# Nanobody edits at an interface with dynein light chain

The target was dynein light chain from an unclassified Amoebophrya.

Target sequence: MTDPEKKYLKAVIKNQEMPVNMIEDILDTSVKIMQECRTERDIADRLKKHVDAAYTPSWNVIVGKTFGSYITHETKRYVQFNIAHMSFLVWKCG

Starting nanobody, numbered sequentially along the chain: QVQLQESGGGLVQAGDSLRLSCAASGRTSDLQLVGWFRQAPGKEREFVAGIILNTGLTHYADFVKGRFTISRDNVKNTVYLQMNSLKPEDTAVYYCAADESVLSFSSRDYYDYWGQGTQVTVSS

Predicted starting complex, target first:
């Protein structure tokens, strides 16, 4: 049983320090959000709301086609990944 | 496309070790996730272990933690499953599976490519 929408959205983890179950939740949620939202800002907003609710605040999310970053994150609360051509950085600090 | 070939199965006694290999060929540069699944007679295929090829991040089913180790050799396009302290309950056909995406380690529905399987039989 395969989700056809999942097959069209390729996810690649670029870097991480995060429990596997949390990574899977964030990736699955991000794919669903991308199917519903059209702008990077809306995607970032919805993803931040999800992780703040699921894993306690305060999370930060960057979504875009290309960006540089250098951040500080709490232990095991950092993941960088791509879905299709969109890049994501998700971390908790504070 | 991608072809996966398992090897290393066989008949062993309880307490023995085996190393399974999964060799990938074809268009392998886009693979991100490799997993091992197993299927005993009358049961569904169940997740054993998985590895993300570019990061080395691993995940194991609860029943195999401490006994099995998944590893990779990206130069050879091969993933290994080292199985130690084998039990009769580990008897199954072991399948290598792979995908170009990393959405879930443990759900077989998220793996597009599958090998033919290799039989592991552990006698008491």

All structures, and whether each edit helped or hurt binding, were predicted by computation and not checked by experiment.

## CDR2 and CDR3 around target V20

Round 1 applied L57G to the starting design, the first incumbent. In CDR2, L57 had rested against target Q16 and V20. The modelled interface deteriorated, and the edit was dropped. Glycine only grazed Q16, although binder T55 gained packing and a hydrogen bond there and binder F105 gained contact with target E24. These gains apparently could not replace the nonpolar surface that leucine had supplied.

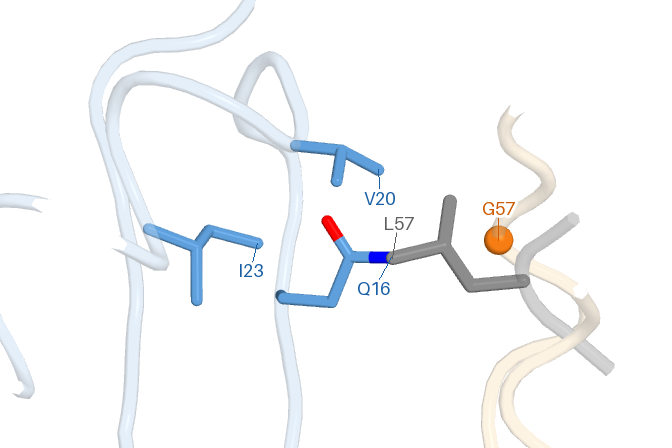
L57G beside target Q16, V20 and I23, with the old side chain in gray, the new residue in orange and target residues in blue. The close-ups each come from a single predicted structure, whose polar contacts are dashed; the discussion ignores those that don't recur across predictions.

Round 2 tested F105L in CDR3, where the phenylalanine lay against target V20 and its backbone hydrogen-bonded to target E24. The modelled interface was essentially unchanged, so F105 stayed. Leucine preserved both interactions, and the backbone of binder D109 gained a hydrogen bond to target K7. An aromatic ring seemed unnecessary for covering V20.

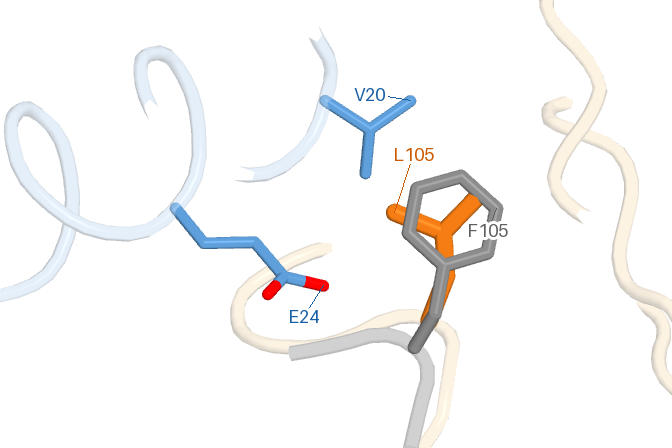
F105L with target V20 and E24.

In round 3, L57Y put a larger, aromatic residue in place of the leucine touching target Q16 and V20. This caused the modelled interface to deteriorate, and leucine was retained. Tyrosine kept both contacts and added hydrogen bonds to the target backbone at M18 and V20, so the contacts alone did not explain the result. The ring may have fitted less comfortably, and new hydrogen bonds can yield little when they merely replace bonds to water.

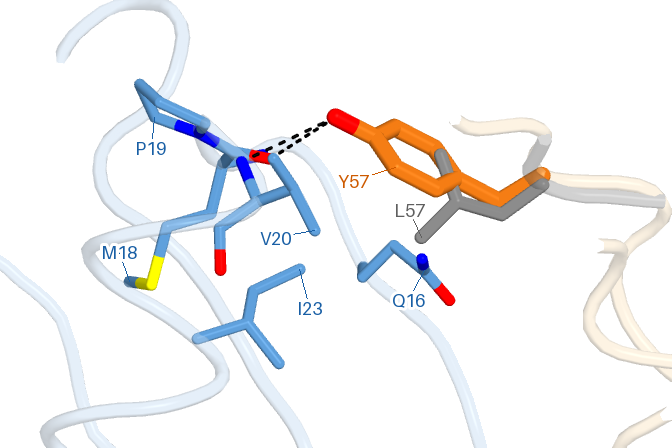
L57Y with target Q16, M18, P19, V20 and I23.

Round 4 made F105Y, adding a hydroxyl to the binder residue that contacted target V20 and, through its backbone, E24. The modelled interface deteriorated, leaving the incumbent in place. Y105 could not be positioned reliably, so its contacts were unknown. Since phenylalanine and leucine both suited the site, one possibility was that the hydroxyl lacked room or a polar partner.

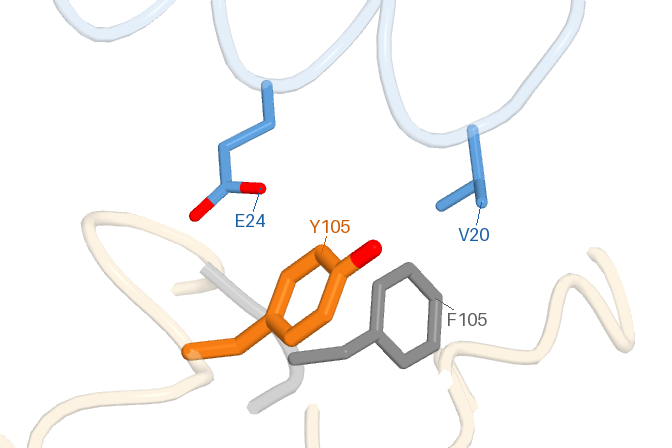
F105Y with target V20 and E24.

## CDR3 near the target helix and N-terminus

Round 5 introduced S104R at a CDR3 serine that only brushed target E24. The modelled interface improved, and this design became the incumbent. R104 lay against target D28 and formed a salt bridge with it, despite the nearby positive charge of target K32. Binder V102, L103 and F105 also gained packing with target A11, V31 and E24, respectively. The long, cationic side chain probably helped by reaching an acidic part of the helix that serine could not.

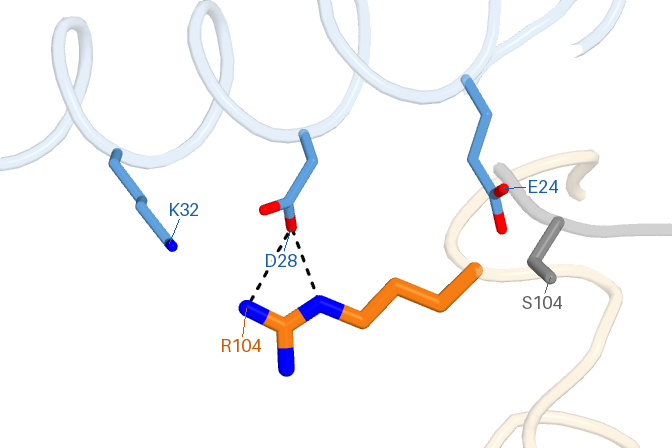
S104R with target E24, D28 and K32.

Round 6 examined D109Y. The backbone of this CDR3 aspartate had bonded to target K6 in the starting design, but in the incumbent the residue had no persistent target contact. The modelled interface held level, and the edit was not kept. Tyrosine reached target M1, but a chain terminus is often mobile and may have offered little to hold.

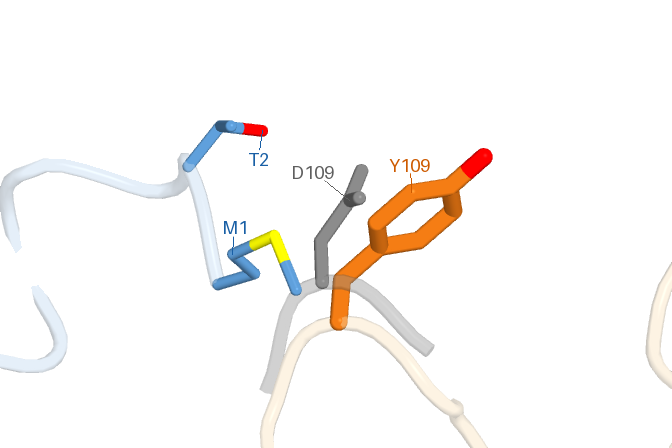
D109Y with target M1 and T2.

## CDR3 between the target strand and helix

In round 7, S101D replaced a binder serine that touched target K10 and hydrogen-bonded to the backbone of target A11. The modelled interface deteriorated sharply, and serine stayed. No dependable placement emerged for D101. Although the neighbouring lysine might seem to invite an acid, aspartate cannot normally donate a side-chain hydrogen bond as serine can, and its charge may have been costly so close to the target backbone.

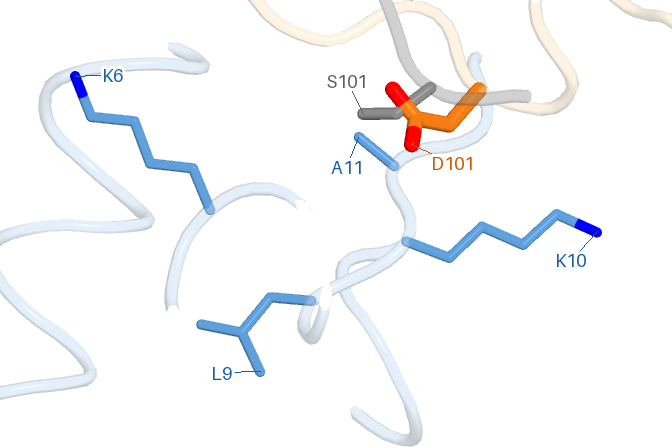
S101D with target K6, L9, K10 and A11.

Round 8 tested L103F at a binder leucine then in contact with L27 and V31 of the target helix. The edit improved the modelled interface and was carried forward with S104R. Phenylalanine kept those contacts and also reached target K6 and A11, suggesting that the broader ring filled the space between helix and strand more completely. Elsewhere, binder D30 gained a salt bridge to target K10, and binder R104 shifted its packing from target D28 to E24. Binder V102 and F105 lost the packing they had acquired in round 5.

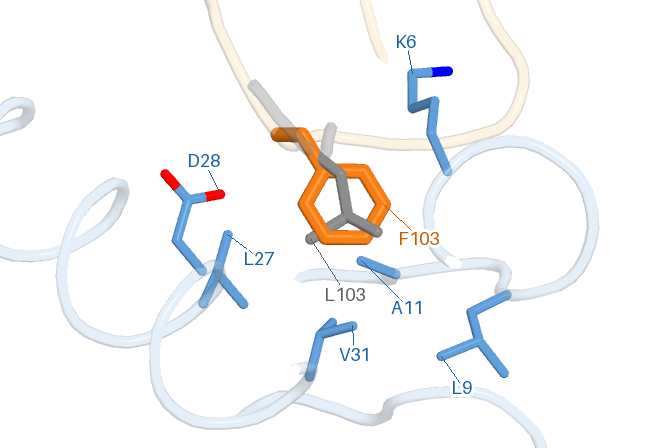
L103F with target K6, L9, A11, L27, D28 and V31.

Round 9 lengthened a binder side chain by one carbon through V102I. The valine had touched target I13 and shared a backbone-to-backbone hydrogen bond with target A11. A large deterioration of the modelled interface followed, and the edit was discarded. Isoleucine made the same contacts, which therefore offered no explanation. Its extra carbon, on a side chain branched next to the backbone, may have been awkward to accommodate.

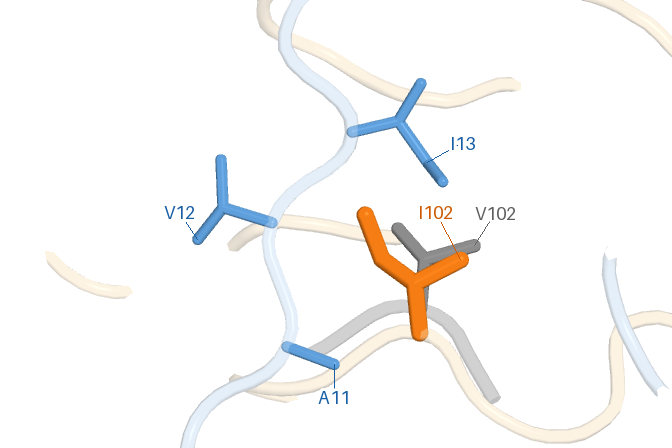
V102I with target A11, V12 and I13.

Round 10 tried V102F on the same valine, still set against target I13 and backbone-bonded to target A11. The modelled interface improved, making V102F+L103F+S104R the incumbent. F102 preserved both strand interactions and extended to E24 and L27 on the target helix, while binder I52 lost contact with I13. Given the isoleucine result, added bulk alone was an unlikely cause. More plausibly, a flat ring branching farther from the backbone reached space that neither aliphatic residue could.

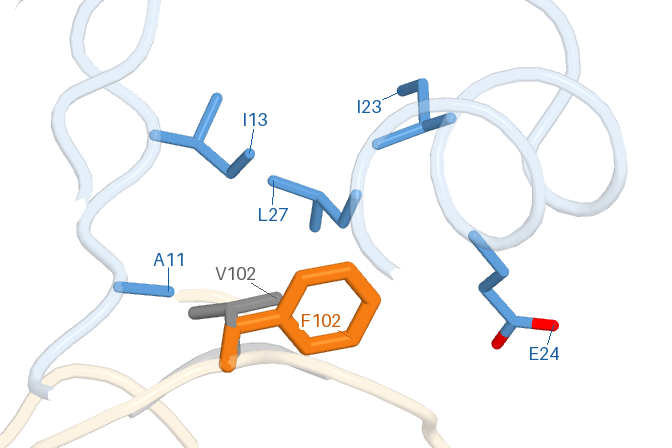
V102F with target A11, I13, I23, E24 and L27.

## The C-terminal end of CDR3

Round 11 made Y111R at a binder tyrosine with no lasting contact with the target. The modelled interface deteriorated markedly, and the incumbent stood. Arginine found no stable target partner either, but the nanobody shifted on the target and binder T55 lost contact with target I13. The tyrosine may have acted indirectly, supporting the conformation of CDR3.

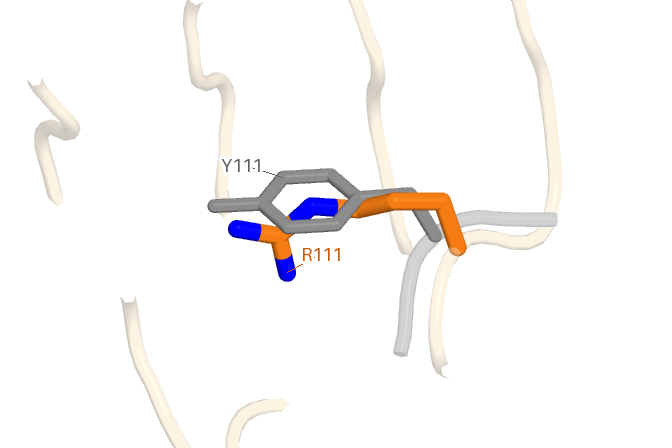
Y111R, with no target residue near enough to be drawn.

Round 12 reversed a charge with D112R. This binder aspartate had formed a salt bridge with target K7 at the start but had no consistent partner in the incumbent. There was no appreciable change in the modelled interface, so D112 remained. Arginine likewise did not engage the target, although binder S101 gained a hydrogen bond to the backbone of target L9. The charge at this position appeared to matter little.

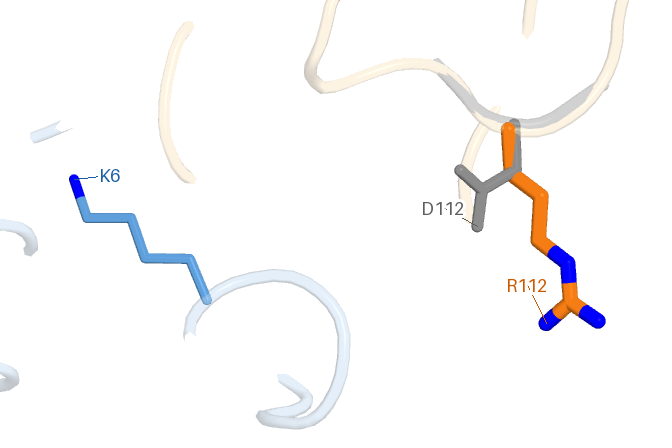
D112R with target K6.

## CDR2 and CDR3 along the target strand

In round 13, L57I moved the branch point of the CDR2 side chain lying against target Q16 and V20. The modelled interface deteriorated, and the edit was set aside. Isoleucine kept Q16 but lost V20, as did binder H59 its own V20 contact, while binder S101 gained a hydrogen bond to the target L9 backbone. Together with the glycine and tyrosine results, this suggested that the site favored leucine's particular size and shape.

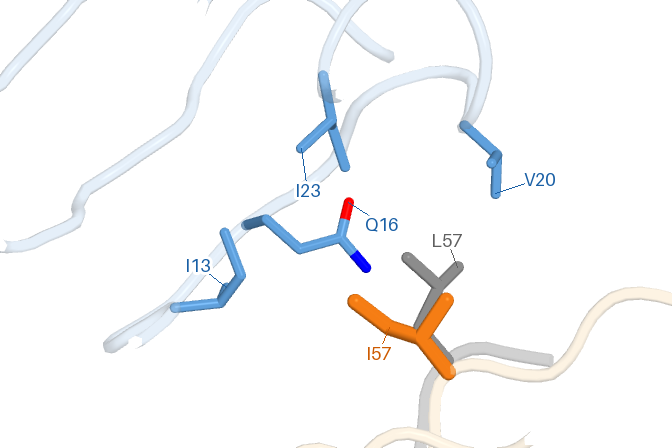
L57I with target I13, Q16, V20 and I23.

Round 14 tested S101A, removing the hydroxyl from the binder serine that contacted target K10 and bonded to the target A11 backbone. The result was a deterioration of the modelled interface, so serine was kept. Alanine touched both residues but could not make the hydrogen bond, and binder E100 replaced binder D30 as the salt-bridge partner of K10. Both edits at position 101 were consistent with a preference for a small, neutral hydrogen-bonding group.

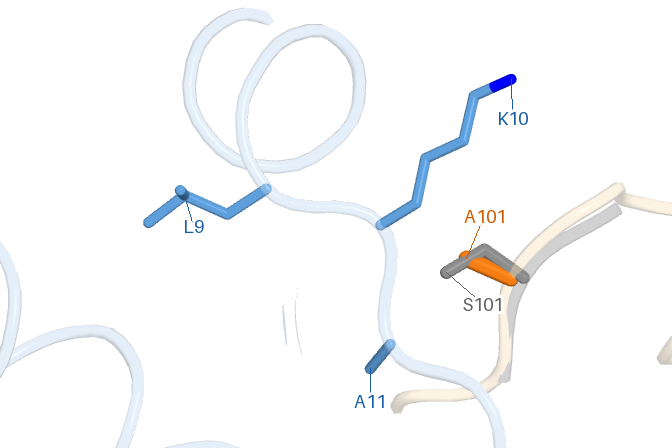
S101A with target L9, K10 and A11.

## The interface rim in CDR3 and CDR1

Round 15 placed an aliphatic residue, through Y111I, at the CDR3 tyrosine that lacked a regular target contact. The modelled interface deteriorated severely, and the incumbent was retained. Isoleucine also remained unengaged. Binder T55 lost contact with target I13, and the salt bridge to target K10 passed from binder D30 to E100. Since neither a charged nor a nonpolar replacement served, tyrosine's ring may have helped to shape the loop, though direct target contacts could not establish this.

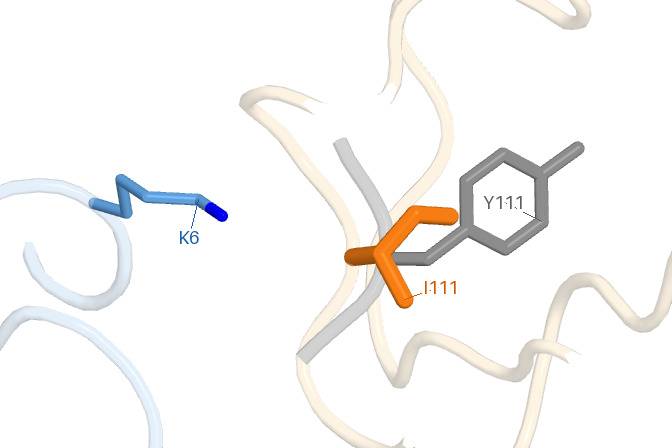
Y111I with target K6.

Round 16 applied D30E to the CDR1 aspartate that formed a salt bridge with target K10. The modelled interface stayed much the same, and D30 was kept. Glutamate maintained the bridge, probably because the flexible lysine could adjust to either length of acid.

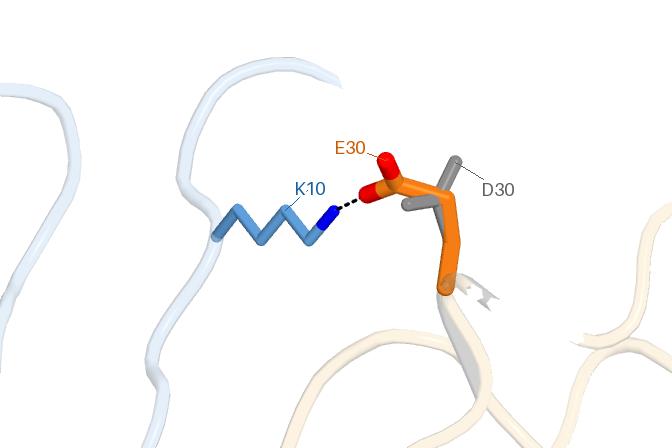
D30E with target K10.

## The resulting interface and the target's preferences

The best design was the incumbent from round 10, V102F+L103F+S104R. Its modelled interface was greatly improved over the start and was predicted with confidence.

Final sequence: QVQLQESGGGLVQAGDSLRLSCAASGRTSDLQLVGWFRQAPGKEREFVAGIILNTGLTHYADFVKGRFTISRDNVKNTVYLQMNSLKPEDTAVYYCAADESFFRFSSRDYYDYWGQGTQVTVSS

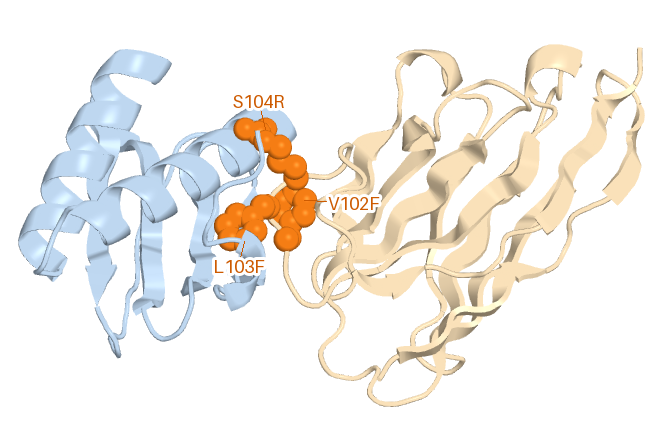
The whole final complex, with the target in pale blue, the binder in pale orange and the side chains changed by V102F+L103F+S104R as orange spheres.

The predictions favored a binder whose CDR3 residues 101 to 105 spanned the target's strand and helix. At 101 they preferred serine, hydrogen-bonded to the target A11 backbone. Phenylalanine suited both 102, where it paired with that backbone and covered target I13, E24 and L27, and 103, where it met target K6, A11 and V31 in the final model. Position 104 benefited from a long, positive side chain, with arginine ultimately bridging to target E24 and D28. Position 105 accepted either phenylalanine or leucine against target V20.

Around this core, the predictions favored leucine at binder position 57 against target Q16 and V20, and allowed either acid at 30 opposite target K10. Binder Q32, N54, T55, H59 and Y110 also contacted the target but were not varied, while the edits at 109 and 112 made little difference. The changes to avoid, on these predictions, were glycine, tyrosine or isoleucine at 57, alanine at 101 and tyrosine at 105, and above all aspartate at 101, isoleucine at 102, and arginine or isoleucine in place of Y111, even though that tyrosine had no sustained contact with the target.